# Side-chain swaps in a nanobody against a bacterial growth inhibitor

The target is a bacterial protein known as growth inhibitor.

Target sequence: MTKYKFGDIVLVIFPQTDGGLKKRPAMAVLDIGDDDIVLAPITTTPRKGKGDYKIKDWQMGGLLNESWLRLAKVTCIEKVDIEYSLGHISSFDKIKIVSIWKRLF

Starting nanobody, numbered sequentially like the target: QVQLQESGGGLVQPGGSLRLSCAASGSVSSIYAMGWYRQAPGKQRELVAAINIYGVTSYADSVKGRFTISRDNAKNTVYLQMNSLKPEDTAVYYCTALVGINLQLYWGQGTQVTVSS

In silico complex, binder last:
Amino acid sequence: MTKYKFGDIVLVIFPQTDGGLKKRPAMAVLDIGDDDIVLAPITTTPRKGKGDYKIKDWQMGGLLNESWLRLAKVTCIEKVDIEYSLGHISSFDKIKIVSIWKRLF
Amino acid sequence: QVQLQESGGGLVQPGGSLRLSCAASGSVSSIYAMGWYRQAPGKQRELVAAINIYGVTSYADSVKGRFTISRDNAKNTVYLQMNSLKPEDTAVYYCTALVGINLQLYWGQGTQVTVSS
Repeated sequence: MTKYKFGDIVLVIFPQTDGGLKKRPAMAVLDIGDDDIVLAPITTTPRKGKGDYKIKDWQMGGLLNESWLRLAKVTCIEKVDIEYSLGHISSFDKIKIVSIWKRLF
Repeated sequence: QVQLQESGGGLVQPGGSLRLSCAASGSVSSIYAMGWYRQAPGKQRELVAAINIYGVTSYADSVKGRFTISRDNAKNTVYLQMNSLKPEDTAVYYCTALVGINLQLYWGQGTQVTVSS
């Protein structure tokens, strides 16, 4: 079983109600080593809400476009729904993300 | 369309090394990550290693420090250097590639790696 680090960027498969599949990038937030993982979703839609962060080094993280991390929208999923590893956040982005995360509490 | 051709599998003794290669052909300009899955008999497939077009790599914990993925962008080829092989590394290894805006995952035919105890 793979253990993901904070800041790993992964591709997640979400089943849709019509039986189709949707793939979305997300950042790993917490993995304690079991079969589940806490992820924050990543979107190409600009967001300016509480807990939203515009990723500066999105290309290094393996994302295709400018992207926003939604730290207030974390969700728990099964690791089997992670299809691929895309990359990892930069050190610059990590400092900013950790700061925002701490302020949410 | 993308086709993936693996090579380099085989039989090796514990502690030995193998190097897998995977060449991509077809619509290769749309590839932005490549990697390797493996599947042992009776087990679920697992992502072993991946590398994106910027050279950022990831590894399963079970292979970290023993396996190294690399990419030759000019040849659209990825390599998996497998060192310190163990019997539990015995599996079919599949080259994979993420392609296009739909993030479609393409699979090779697989190459057998057997580590005899």

All structures here are computed, and effects on binding are judged from these predictions, without measurement.

Round 1. Y32S, L98G and N102H alter the binder's CDR1 and CDR3. Y32 rests on target L64, L98 lies against target L11 and Y84, and N102 grazes target K23. The result is a large predicted loss, with no reliable binding pose. Shrinking two large side chains probably removes hydrophobic cover, though each swap's share is unknown.

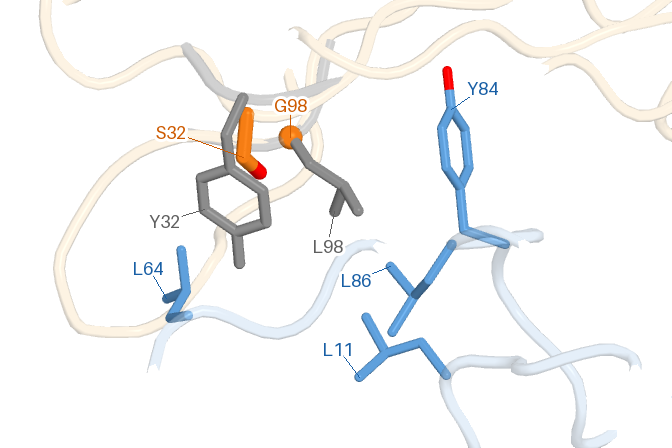
L98G and Y32S, laid onto the earlier pose near target L11, L64 and Y84, with old side chains gray, new ones orange and target residues blue. Each close-up shows one of several predicted models, with close polar atoms joined by dashes; a bond that most other predictions lack is treated as absent in the text.

Round 2. The starting design receives Y54M and L103T. In CDR2, Y54 leans on target Q59 and hydrogen-bonds to it. In CDR3, L103 contacts target L11 and L64, with a backbone hydrogen bond to target K23. The variant comes out far behind in the prediction and finds no convincing placement. Methionine lacks tyrosine's ring and hydroxyl, and threonine offers less nonpolar surface than leucine; either could matter.

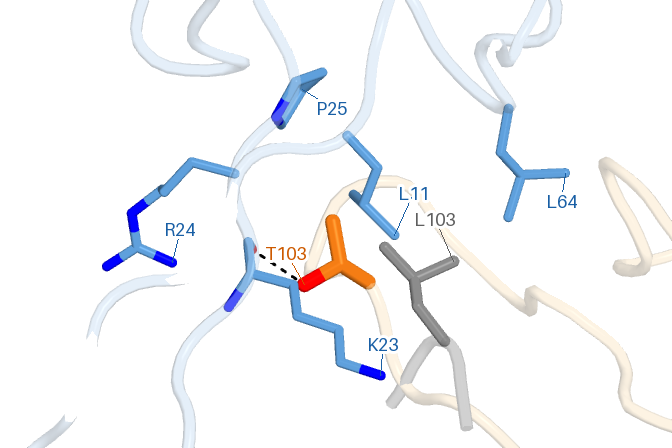
L103T beside target L11, K23 and L64.

Round 3. Y32I and Y54W replace the tyrosines facing target L64 and Q59, respectively. The pair gives a predicted gain and is carried forward as the working design. I32 only brushes the target, while W54 lies across target Q59 and M60. Binder N52 adds a hydrogen bond to M60's backbone, and binder D61 and L103 settle against target K3 and K23. A closer overall fit may explain the gain, but neither swap can be credited alone.

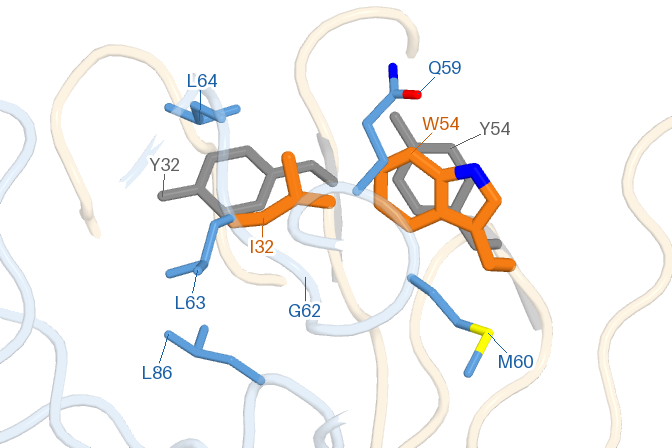
Y54W and Y32I near target Q59, M60 and L64.

Round 4. A33L enlarges a CDR1 residue touching target Y84, and L103P replaces the leucine against target L11 and K23. Together they are predicted to destabilize the complex severely, leaving no dependable pose. Leucine may crowd Y84, while proline restricts the backbone at a position that hydrogen-bonds to K23.

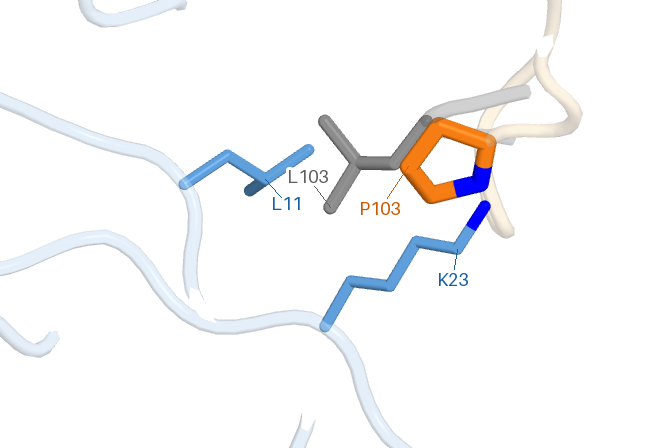
L103P beside target L11 and K23.

Round 5. G35S, W54R and V56P come together. The backbone of binder G35 hydrogen-bonds to target Y84, W54 covers target Q59 and M60, and V56 meets target G87. A large predicted loss follows, and the model cannot place the binder with confidence. Crowding near Y84, a new charge beside M60 and a strained CDR2 are all possible causes.

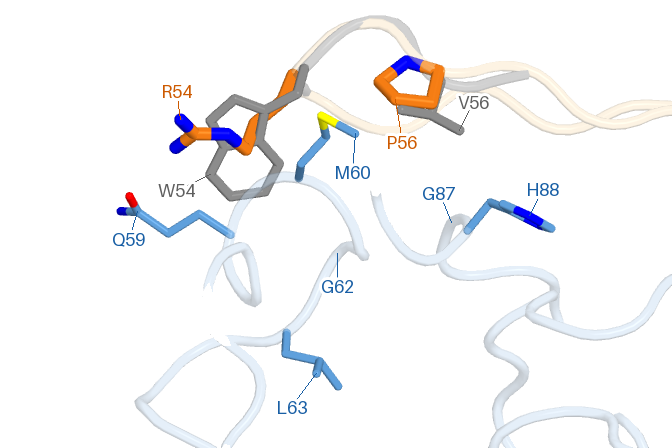
W54R and V56P, laid onto the earlier pose near target Q59, M60 and G87.

Round 6. L103D alone changes the residue lying against target L11 and K23. In the prediction it falls far behind, without a credible pose. Although aspartate might seem a good partner for lysine, this spot appears to need nonpolar contact with L11 and the hydrocarbon stem of K23. Burying a short, charged side chain there is probably costly.

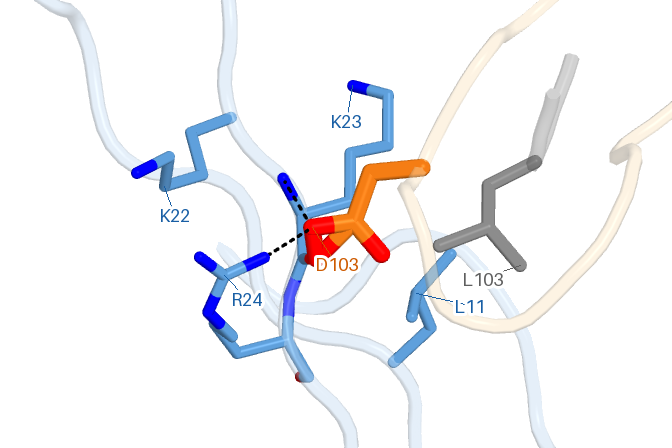
L103D beside target L11 and K23.

Round 7. A97I and L98R alter CDR3, where A97 skims target Y84 and L98 sits against target L11 and Y84. The predicted loss is large, and no trustworthy pose emerges. Arginine brings charge into a hydrophobic patch near target K23, a plausible cause, although the isoleucine may contribute.

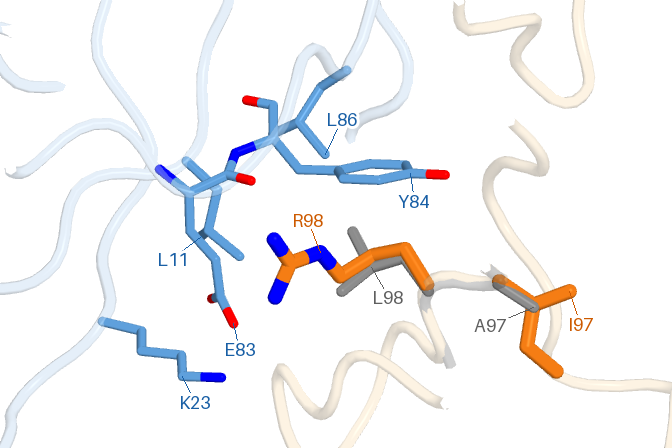
L98R and A97I, laid onto the earlier pose near target L11, K23 and Y84.

Round 8. S58Y replaces a CDR2 serine that hydrogen-bonds to target S85. The swap is predicted to stabilize the complex and joins the working design. Y58 lies against target T2, Y4 and S85 and hydrogen-bonds to T2. The ring reaches an N-terminal surface that serine cannot, which seems to outweigh losing the S85 hydrogen bond and binder D61's packing against target K3.

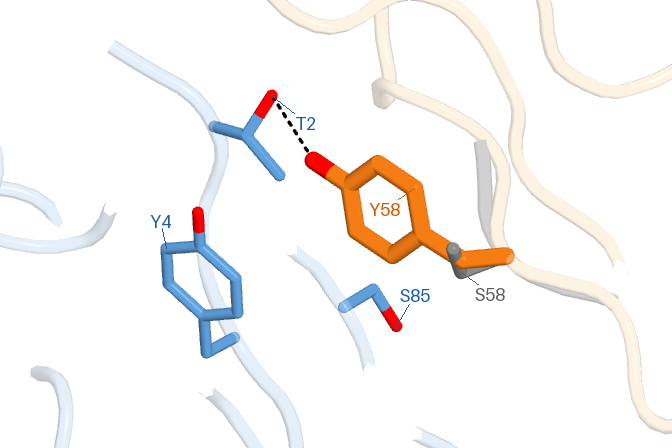
S58Y beside target T2, Y4 and S85.

Round 9. L103Y enlarges the residue against target L11 and K23, while L105A trims a CDR3 leucine resting on target E83 and Y84. This variant comes out behind in the prediction. Y103 keeps the leucine's contacts and adds target L64 and L86, but A105 scarcely reaches the target. Lost cover over E83 and Y84 is the likelier cause.

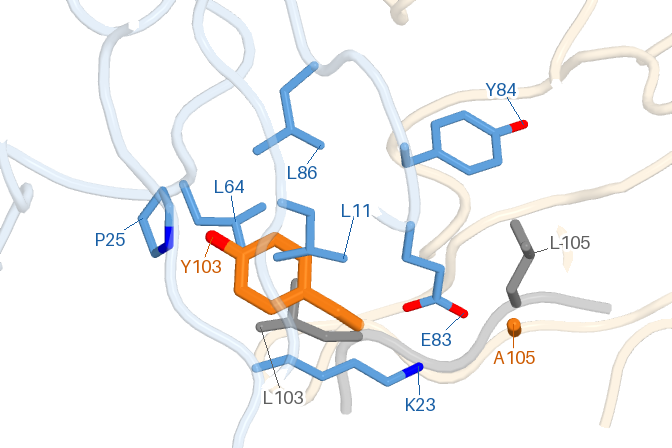
L103Y and L105A near target L11, K23, E83 and Y84.

Round 10. W54Y and Y58N change CDR2. W54 covers target Q59 and M60 and hydrogen-bonds to Q59's backbone, and Y58 spans target T2, Y4 and S85. The outcome is a large predicted loss. Y54 contacts only Q59, and N58 meets target G87. Binder D61 gains a salt bridge to target K5, but framework Y37 loses its hydrogen bond to target E83, and binder L47 and A50 leave target Y84. The binder appears to shift away from its central contacts.

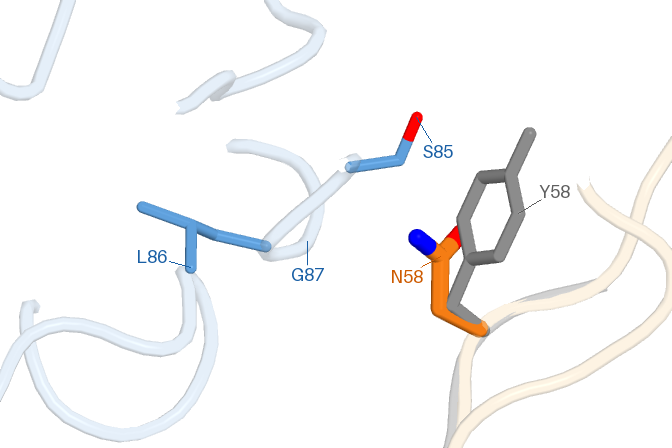
Y58N near target S85, L86 and G87, with the old binder laid onto the new pose.

Round 11. N52H replaces a CDR2 asparagine that hydrogen-bonds to the backbone of target M60 and L86, and W54Q removes the ring over target Q59 and M60. The prediction puts this pair far behind. H52 touches target G62 without making those hydrogen bonds, Q54 hardly meets Q59, and binder V56 leaves target G87. Histidine may be unable to reproduce asparagine's bonding geometry, though the missing ring could also matter.

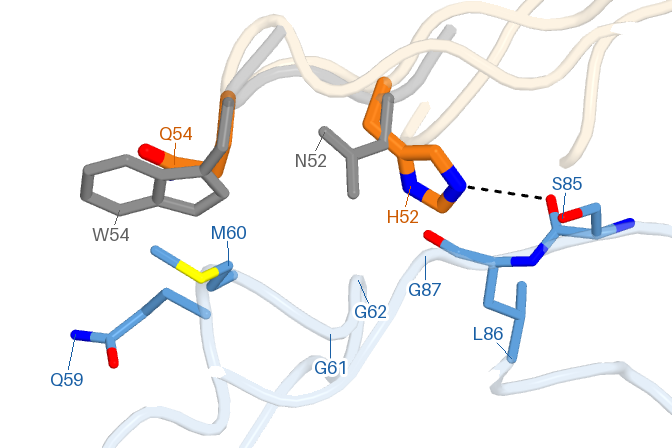
N52H and W54Q near target Q59, M60, G62 and L86.

Round 12. A97W and L103F put aromatic residues in CDR3, where A97 grazes target Y84 and L103 contacts target L11 and K23. They bring a predicted gain, and both enter the working design. F103 preserves the leucine's contacts, including the backbone hydrogen bond, and extends to target P25. W97 remains marginal to the interface. The contacts point to phenylalanine's broader surface, although tryptophan could help by supporting the loop.

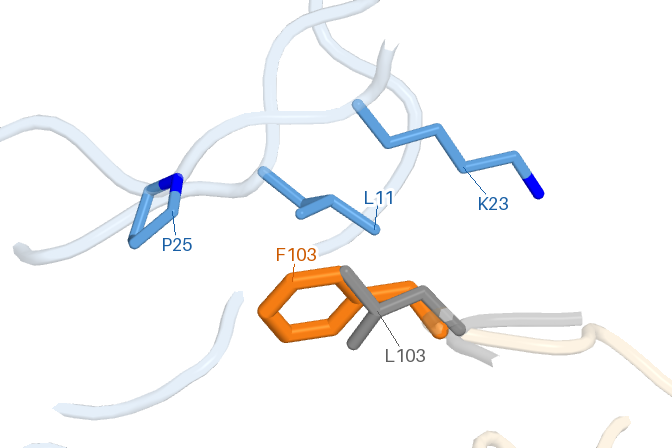
L103F beside target L11, K23 and P25.

Round 13. The swaps are S30K, Y58W and F103Y. In CDR1, S30 has no lasting target contact; Y58 spans target T2, Y4 and S85; and F103 covers target L11, K23 and P25. The variant comes out ahead in the prediction and becomes the working design. K30 also makes no lasting contact, W58 covers the same residues without the hydrogen bond to T2, and Y103 trades P25 for target L64. These contacts do not clearly explain the gain. Tyrosine's acceptability at 103 does cast further suspicion on L105A in round 9.

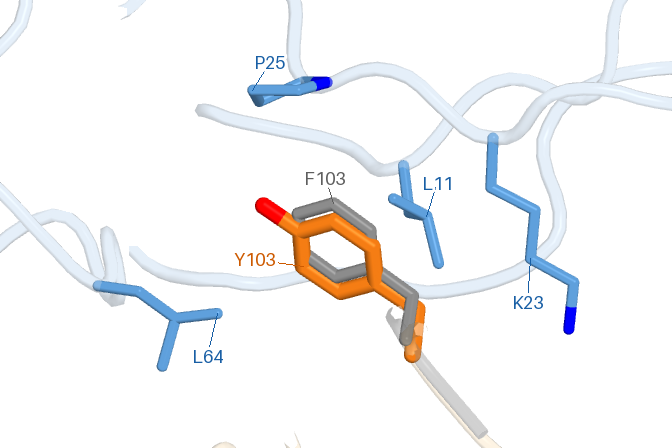
F103Y beside target L11, K23, P25 and L64.

Round 14. W54L, Y103E and L105A replace binder residues resting, respectively, on target M60, on L11, K23 and L64, and on E83 and Y84. The complex is predicted to be greatly destabilized, and no clear pose survives. Each swap reduces nonpolar surface, and glutamate probably meets the same difficulty as aspartate in round 6.

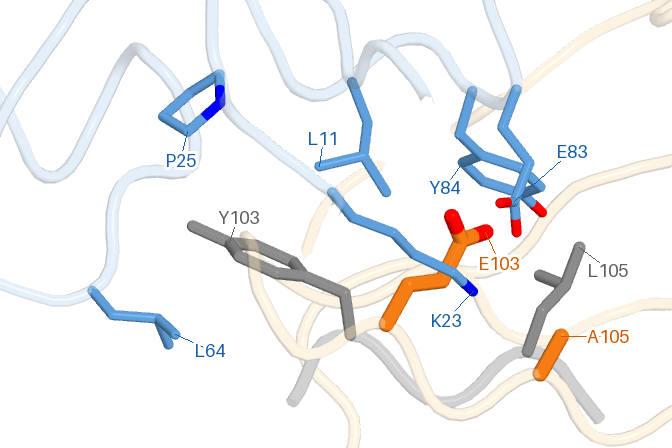
Y103E and L105A, laid onto the earlier pose near target L11, K23, E83 and Y84.

Round 15. W54Y alone replaces the tryptophan on target M60. Predicted binding is essentially unchanged, and the working design keeps W54. Y54 rests on target Q59 instead, so either ring seems to serve. This suggests that Y58N drives the loss in round 10, and that Y32I may matter in round 3.

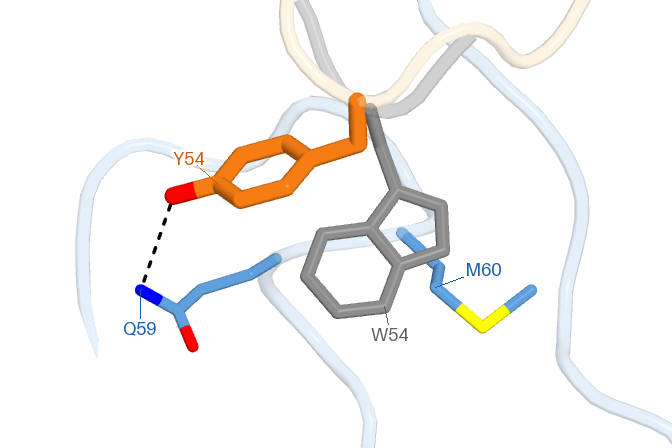
W54Y beside target Q59 and M60.

Round 16. G35D, G100A and Y103N are combined. Binder G35 hydrogen-bonds to target Y84 through its backbone, G100 in CDR3 brushes target L64, and Y103 covers target L11, K23 and L64. The predicted loss is large, with the binder's placement unresolved. Aspartate may crowd Y84, and asparagine is probably too small and polar for position 103; alanine's effect cannot be separated.

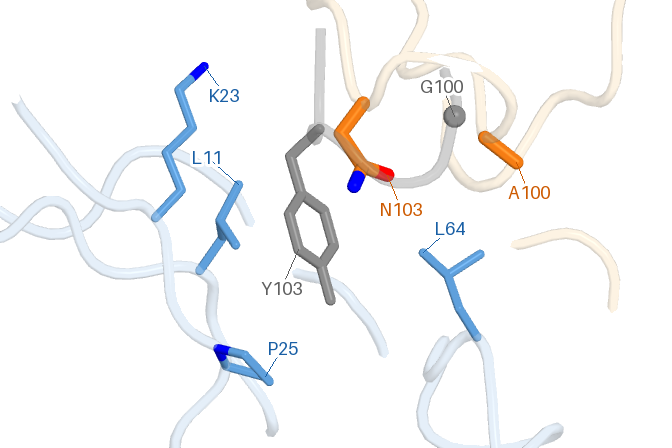
Y103N and G100A, laid onto the earlier pose near target L11, K23 and L64.

Round 17. I32V, W97Y and I101T each shorten a side chain. Binder I32 and I101 now both touch target L64, and W97 skims target Y84. The variant comes out level in the prediction, so the working design stands. All of these contacts persist, suggesting that the positions tolerate modest trimming.

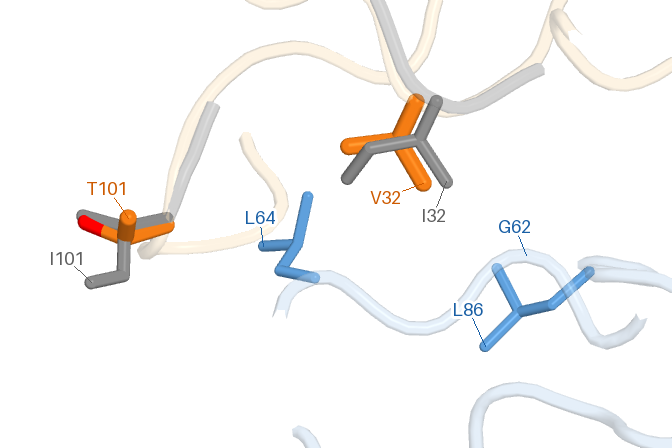
I32V and I101T near target G62, L64 and L86.

The best design overall is that of round 13, which carries S30K, Y32I, Y54W, S58W, A97W and L103Y. It has a confidently modelled interface and a large predicted gain over the start.

Final nanobody: QVQLQESGGGLVQPGGSLRLSCAASGSVSKIIAMGWYRQAPGKQRELVAAINIWGVTWYADSVKGRFTISRDNAKNTVYLQMNSLKPEDTAVYYCTWLVGINYQLYWGQGTQVTVSS

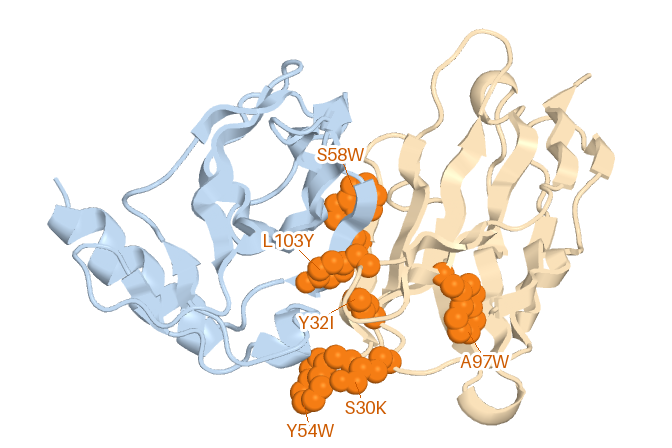
The final complex, with the target pale blue, the binder pale orange and side chains that differ from the start shown as orange spheres.

The predictions favor a binder that encloses target Y84. Binder A33, Y37, L47, A50, T96, L98 and L105 surround it, G35 and T96 hydrogen-bond to it, and Y37 hydrogen-bonds to the backbone of neighboring E83. Small residues at 33 and 35 and leucines at 98 and 105 look safest, although these positions are changed only in combination with others.

Around this core, the models prefer a large hydrophobic or aromatic residue at binder 103, over target L11 and K23, and an aromatic ring at 58, over target T2, Y4 and S85. Tyrosine or tryptophan suits 54, beside target Q59 and M60, while asparagine at 52 supplies hydrogen bonds to the target backbone. Binder positions 32, 97 and 101 appear more forgiving.

The clearest thing to avoid is negative charge at 103, despite the nearby lysine. The predictions also disfavor variants with short polar residues or proline there, and those that crowd or uncover target Y84.